# Shaping a nanobody's interface with a bacterial cyclic nucleotide-binding domain

The starting design was a nanobody modelled with all three binding loops (CDRs) against its target, a bacterial cyclic nucleotide-binding domain-containing protein. All structures and effects on binding described here were computed, not measured.

Target sequence: MRNQDLFNQLEENRSFAAGQTIFQEGEPGDNLYIVMEGEVDILMGGGHILETVGAGGILGELALVDDKPRSATATARTDCVLAPVSRTHFLALVRLTPSFAIQVMRVMAERLRRTTNQLRD

Starting nanobody: QVQLQESGGGLVQAGGSLRLSCAASEHTLGGLITGWFRQAPGKEREFVAAIYVVNGRTYYADSVKGRFTISRDNAKRTQYLQMSSLKPEDTAVYYCAAKDSFKISSSPSEYDYWGQGTQVTVSS

Computed backbone of the complex, before any changes:
Amino acid sequence: MRNQDLFNQLEENRSFAAGQTIFQEGEPGDNLYIVMEGEVDILMGGGHILETVGAGGILGELALVDDKPRSATATARTDCVLAPVSRTHFLALVRLTPSFAIQVMRVMAERLRRTTNQLRD
Amino acid sequence: QVQLQESGGGLVQAGGSLRLSCAASEHTLGGLITGWFRQAPGKEREFVAAIYVVNGRTYYADSVKGRFTISRDNAKRTQYLQMSSLKPEDTAVYYCAAKDSFKISSSPSEYDYWGQGTQVTVSS
Repeated sequence: MRNQDLFNQLEENRSFAAGQTIFQEGEPGDNLYIVMEGEVDILMGGGHILETVGAGGILGELALVDDKPRSATATARTDCVLAPVSRTHFLALVRLTPSFAIQVMRVMAERLRRTTNQLRD
Repeated sequence: QVQLQESGGGLVQAGGSLRLSCAASEHTLGGLITGWFRQAPGKEREFVAAIYVVNGRTYYADSVKGRFTISRDNAKRTQYLQMSSLKPEDTAVYYCAAKDSFKISSSPSEYDYWGQGTQVTVSS
């Protein structure tokens, strides 16, 4: 199977209604999502909202990157349209469009800096 | 460093069609959103169309909807603008652009990489 064939296999957008669970903490996961429209809440145990992710943001990247279960629950705050990116599609994108990897790492860095700042306060 | 090259511009009669191409160099970081802007004489650069590299979702300015189609071959790092039912008001320099963010925008200031432009002239 050629890399071009894998790269050109675009995954369908997924719609979620406000209040709908996108994924739950502890579930297996093999994709991240890009938020195309709407807002998504990222929740930790007890329902605490860690972050709200809007259009242009990404979520679910940790399970894709480190191959561990979902680290948080994602719930649609509003009606949402999300673009799923599987591990296979992720690898194809990194190969042909390296800026994709940089943007994922930028999001991870921003989240790490936010956590670090909270510890200082 | 991203280098973008447009091709396919030229002179065409009203009602005609033209296909623009934009290629990125093999070693560029590329863009997550790629698109087209145009600038007519005496006017500001305006948004024409954009496409997400990730999933192929497209966006169009109202003035071109139904007449223009943006597409992309991700393996070739090449995007296309198929222009149909061309009008004299489509006369402009067309610029290929790309950005390294997931957020769609019609603002030229939000795009990181630009081509040199290709002239499209539509005669009556």

Numbering runs sequentially along each chain, without an antibody scheme. CDR1 lay against the target helix bearing Ser99, Phe100 and Gln103. CDR2 covered the target strand bearing Ile34, Met36 and Glu37, while CDR3 reached both surfaces. The framework rested on target Gln4 and Phe7.

## Across the three loops

The first variant had glycine in place of Leu29, phenylalanine in place of Tyr52, arginine in place of Asn55 and arginine in place of Ser101. Leu29 had touched target Ser99, Tyr52 had touched target Met36, and Asn55 had hydrogen-bonded to target Asn13; Ser101 had no steady partner. Together the substitutions greatly weakened predicted binding. The nanobody could not be placed reliably, so no contact could be blamed.

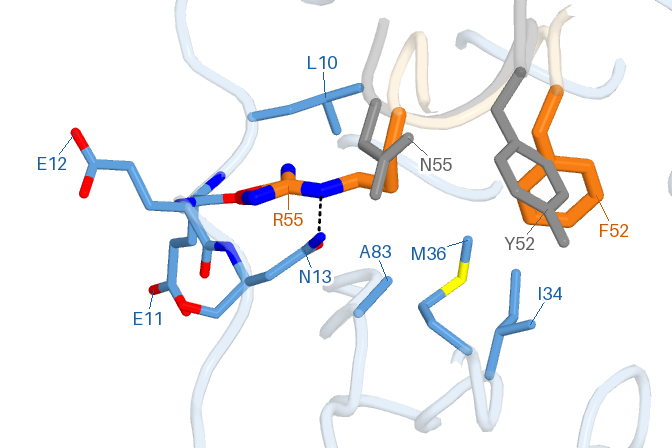
Arginine in place of Asn55 and phenylalanine in place of Tyr52 near target Asn13 and Met36, with old side chains gray, new ones orange and target residues blue. These views use one predicted model apiece and draw its polar contacts as dashes; the text follows the consensus of the predictions, so the two can differ.

Next came isoleucine in place of Leu32, leucine in place of Val53, glutamate in place of Asp100 and threonine in place of Phe102. Leu32 had touched target Phe100 and Gln103, Val53 had grazed target Leu93, and Asp100 had hydrogen-bonded to target Ser99 and Gln103. Phe102 had lain against a patch including target Ile34, Ile58 and Phe100. Built from the starting design, this variant was the stronger predicted binder and became the running best.

Ile32 now met target Thr97 and Phe100, Leu53 met target Leu93 and Leu96, and Glu100 rested on target Ser99. Thr102 hydrogen-bonded to the backbone of target Gly56, while the backbones of binder Leu29 and Gly31 bonded to target Leu96 and Thr97, respectively. Better nonpolar packing and a better-seated CDR1 may have helped, but no substitution could be credited alone.

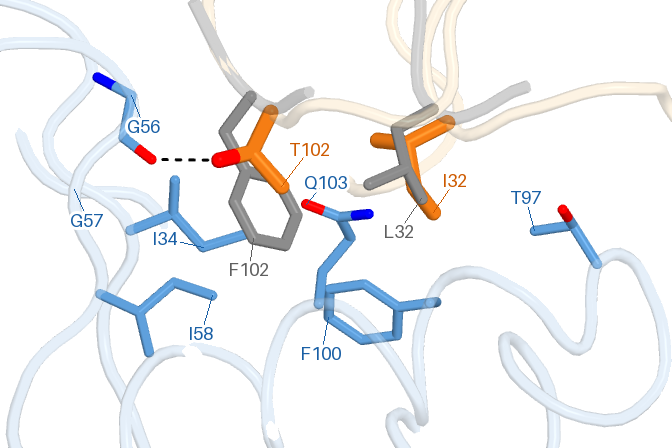
Threonine in place of Phe102 and isoleucine in place of Leu32, near target Ile34, Gly56, Thr97 and Phe100.

Another variant put proline in place of Thr28, methionine in place of Leu29, glutamine in place of Asn55 and alanine in place of Ser101. Leu29 had held target Leu96 and Asn55 target Asn13; the other two had only skimmed the surface. Had this set been adopted, the target would have been held far more weakly, by prediction. No dependable binding geometry emerged to show why.

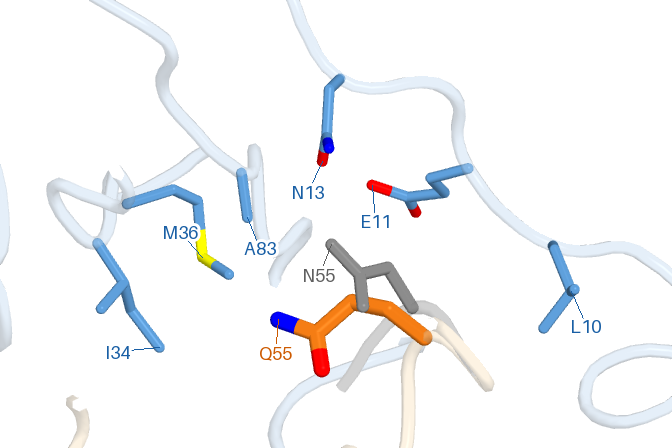
Glutamine in place of Asn55, overlaid on the earlier design's pose near target Leu10, Glu11 and Asn13.

Tyrosine in place of Leu29 was then combined with valine in place of Ile32, phenylalanine in place of Thr102 and tyrosine in place of Lys103. The old CDR1 pair had touched target Leu96, Thr97 and Phe100, and the CDR3 pair target Ile34, Ala55, Gly56 and Phe100. The takeaway was that predicted binding held about steady, and the running best stayed. Tyr29 kept the backbone bond to target Leu96. Phe102 reached more nonpolar surface but lacked threonine's hydrogen bond, and binder Leu53 lost its packing, so gains and losses may have cancelled.

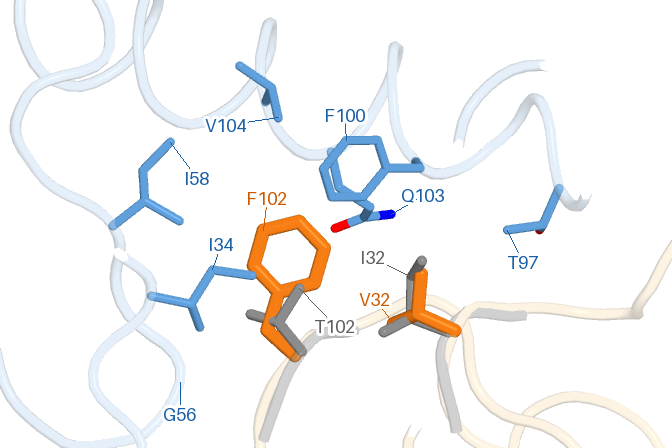
Phenylalanine in place of Thr102 and valine in place of Ile32, near target Ile58, Phe100 and Val104.

## CDR1 and the periphery

Serine in place of Gly31, whose backbone had bonded to target Thr97, weakened predicted binding. Ser31 only brushed target Thr97 and Ser99, and despite new contacts elsewhere, binder Leu29 lost its backbone bond. Glycine permits backbone angles that other residues resist, and the loop may have depended on that.

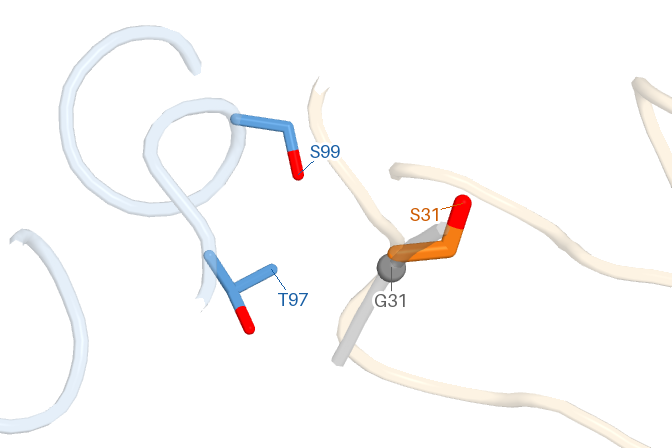
Serine in place of Gly31, beside target Thr97 and Ser99.

Aspartate went in place of Ser107, a CDR3 residue without a lasting target contact. Built from the running best, this variant was the stronger predicted binder and was carried forward. Asp107 found no steady partner either. Binder Asn55 gained packing against target Asn13 and binder Ile32 lost it against target Thr97, shifts that did not clearly explain the gain.

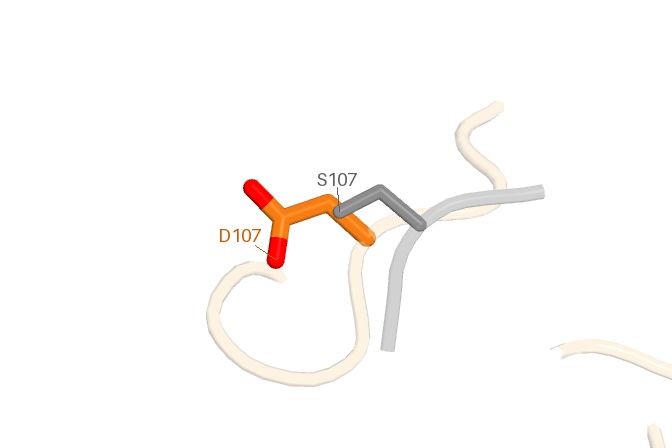
Aspartate in place of Ser107, with no target residue near enough to draw.

Glycine in place of Thr28 removed a side chain that had grazed target Leu96, Thr97 and Pro98. With it, the target was expected to be held more tightly, and this became the running best. Gly28 merely brushed target Leu96, and no contacts were gained. Extra backbone freedom may have eased strain in CDR1.

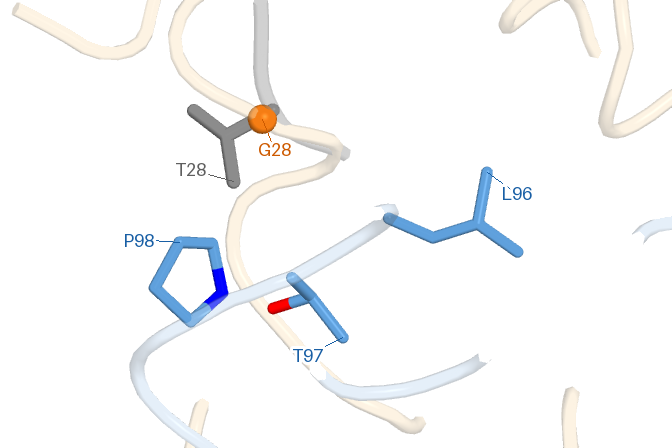
Glycine in place of Thr28, near target Leu96, Thr97 and Pro98.

## The target's helices and neighboring strand

The next variant carried tyrosine in place of Leu29, glutamine in place of Tyr52, phenylalanine in place of Arg57 and leucine in place of Lys103. Leu29 had held target Leu96, Tyr52 target Ile34 and Met36, and Lys103 target Ala55 and Gly56. Arg57 had formed a salt bridge with target Glu37. The takeaway was a sharp deterioration in predicted binding. Phe57 and Leu103 both reached target Met36, but Tyr29 and Gln52 made only glancing contact. The new packing probably could not repay those losses and the missing salt bridge.

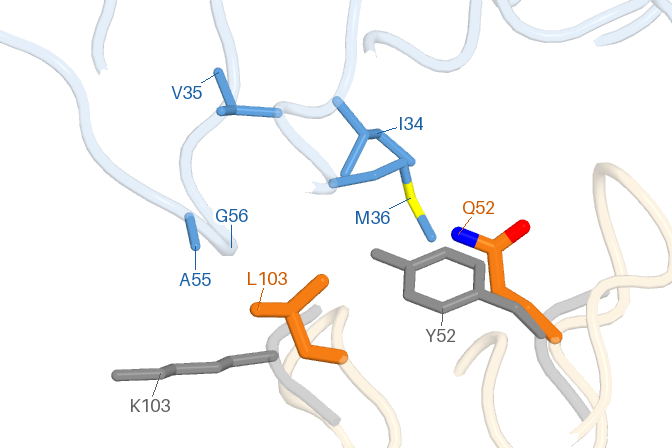
Leucine in place of Lys103 and glutamine in place of Tyr52, near target Ile34, Met36, Ala55 and Gly56.

Arginine in place of Leu29, which had both packed against and backbone-bonded to target Leu96, greatly weakened predicted binding. Arg29 lay against target Thr97 and Pro98 instead. A charged side chain likely suited the nonpolar partner poorly, and the backbone bond went with the packing.

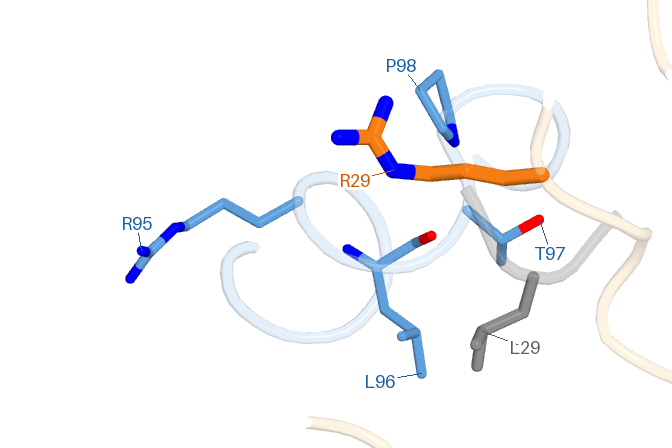
Arginine in place of Leu29, near target Leu96, Thr97 and Pro98.

Tyrosine in place of Leu29, the partner of target Leu96, was then tried alone. Against the running best, it was the weaker predicted binder. Tyr29 only grazed target Thr97, and CDR1's backbone bonds rearranged. Because tyrosine had kept the leucine's contacts in an earlier combination, its fit probably depended on the surrounding residues.

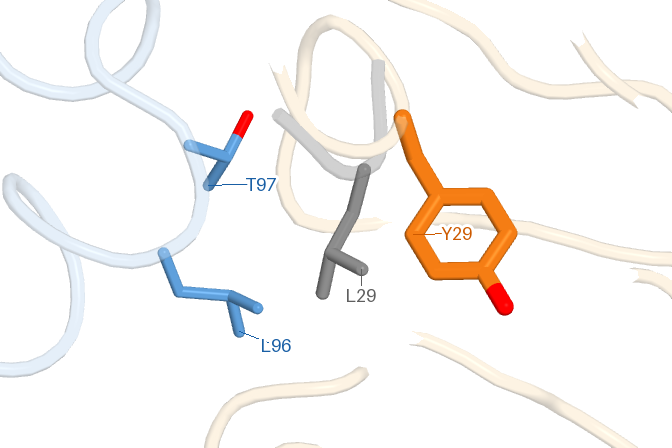
Tyrosine in place of Leu29, beside target Leu96 and Thr97.

Threonine went in place of Ser101, which had lightly touched target Gln103. Had it been adopted, the modelled hold on the target would have been about equally tight. Thr101 made the same faint contact, suggesting that its extra methyl group found nothing to bury against.

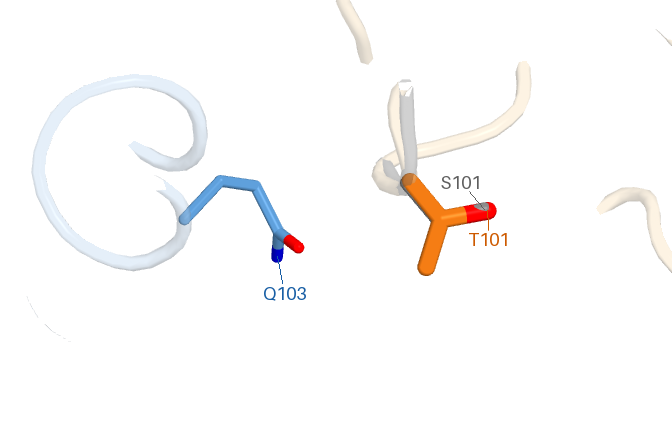
Threonine in place of Ser101, beside target Gln103.

## CDR2 and its surroundings

Leucine in place of Gly30 came with isoleucine in place of Val54, leucine in place of Asn55 and aspartate in place of Ser101. Val54 had touched target Val85 and Asn55 had bonded to target Asn13; the others had made marginal contact. Here the takeaway was that predicted binding deteriorated severely. No trustworthy complex emerged. Leucine's side chain could not have kept asparagine's hydrogen bond, but that was only one possible cause.

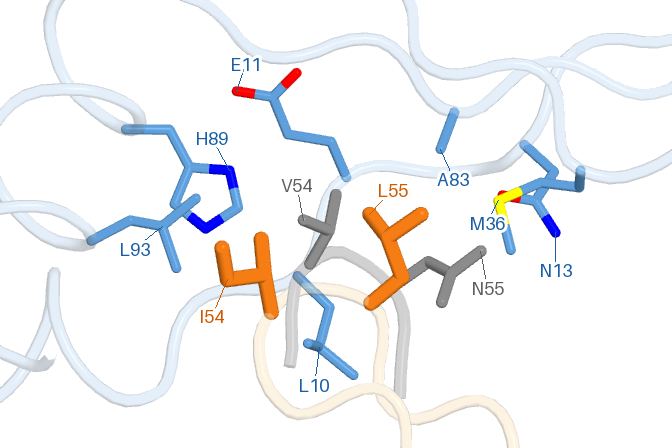
Isoleucine in place of Val54 and leucine in place of Asn55, overlaid on the earlier design's pose near target Asn13 and Leu93.

Tryptophan in place of the binder's Gly56, which had skimmed target Leu10, weakened predicted binding. The ring packed against that leucine, but binder Leu29 lost its backbone bond and binder Thr102 some of its packing. Bulk in one loop may have nudged the others out of position.

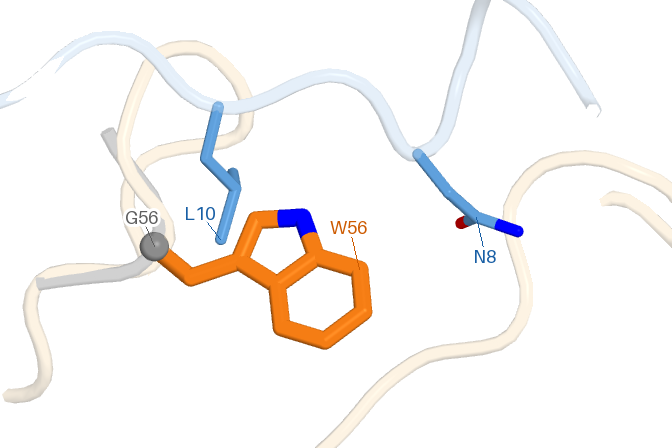
Tryptophan in place of binder Gly56, near target Asn8 and Leu10.

Tryptophan in place of Tyr52 changed the ring lying on target Ile34 and Met36. Made from the running best, this variant was the weaker computed binder. Trp52 kept both partners and binder Arg57 gained contact with target Met36, so the contacts did not explain the decline.

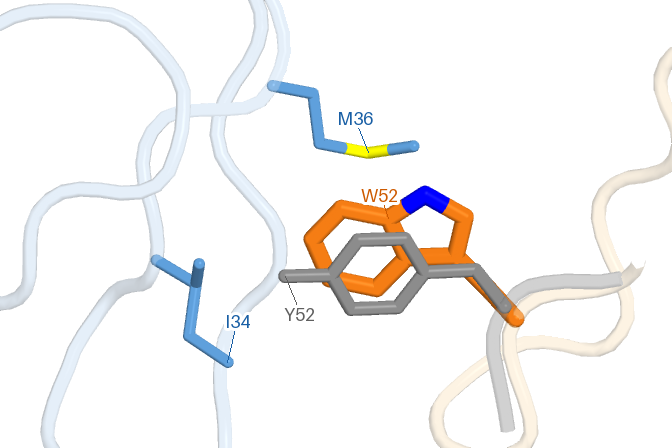
Tryptophan in place of Tyr52, beside target Ile34 and Met36.

Another set placed proline in place of Gly28, alanine in place of Val54, tyrosine in place of Arg57 and asparagine in place of Ser101. Val54 had met target Val85 and Arg57 had paired with target Glu37, while the others sat at the fringe. If adopted, it was expected to hold the target far more weakly. The docking was uncertain; a stiffer loop, reduced packing or the lost charge could each have contributed.

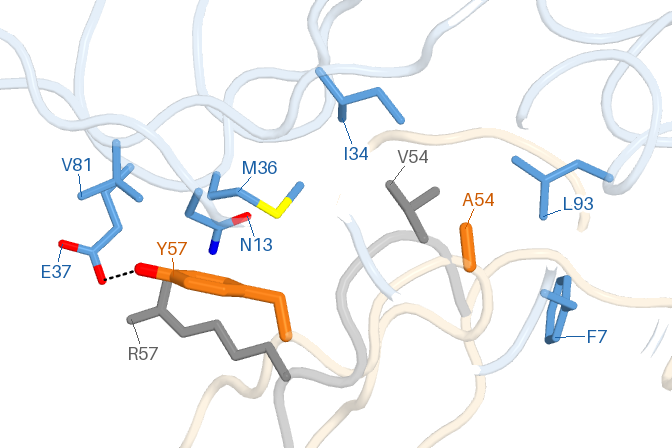
Alanine in place of Val54 and tyrosine in place of Arg57, near target Ile34, Met36 and Glu37.

Arginine was tried in place of Tyr52, again over target Ile34 and Met36. The takeaway was a steep fall in predicted binding. No reliable pose remained, plausibly because burying a charge against this nonpolar patch was costly.

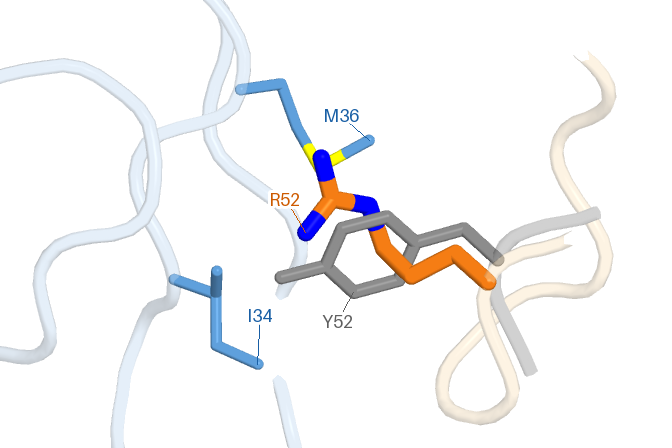
Arginine in place of Tyr52, near target Ile34 and Met36.

## The whole interface

The best design overall was the variant that introduced Gly28, having inherited Ile32, Leu53, Glu100, Thr102 and Asp107. Its interface was confidently modelled, and its predicted binding was far better than the starting design's.

Final nanobody: QVQLQESGGGLVQAGGSLRLSCAASEHGLGGIITGWFRQAPGKEREFVAAIYLVNGRTYYADSVKGRFTISRDNAKRTQYLQMSSLKPEDTAVYYCAAKESTKISSDPSEYDYWGQGTQVTVSS

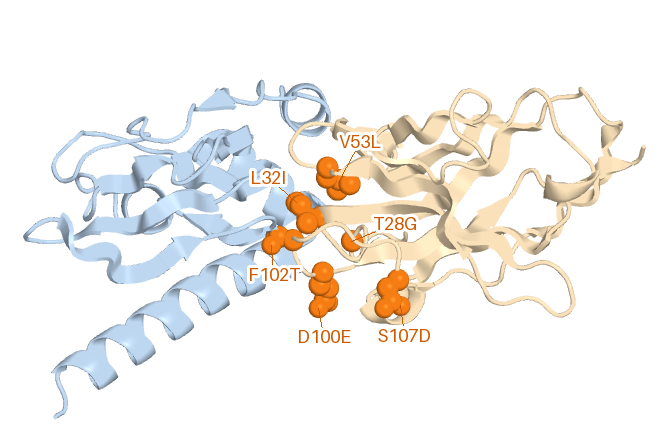
The final complex, with the target pale blue, the nanobody pale orange and side chains that differ from the start as orange spheres.

The predictions favored a CDR1 whose backbone bonded to target Leu96 and Thr97, with glycine at binder positions 28 and 31 and leucine at 29. In CDR2, they favored Tyr52 over target Ile34 and Met36. Nonpolar Val54, hydrogen-bonding Asn55 and positive Arg57 complemented target Val85, Asn13 and Glu37, respectively, though none was tested alone. Nonpolar Ile32 against target Phe100 and small, polar Thr102 against target Gly56 were favored as part of a group, and Asp107 helped without steady contact.

The predictions argued against arginine at binder positions 29 or 52, tyrosine alone at 29, serine at 31 and tryptophan at 52 or 56. Added bulk sometimes made new contacts, but those did not by themselves improve predicted binding.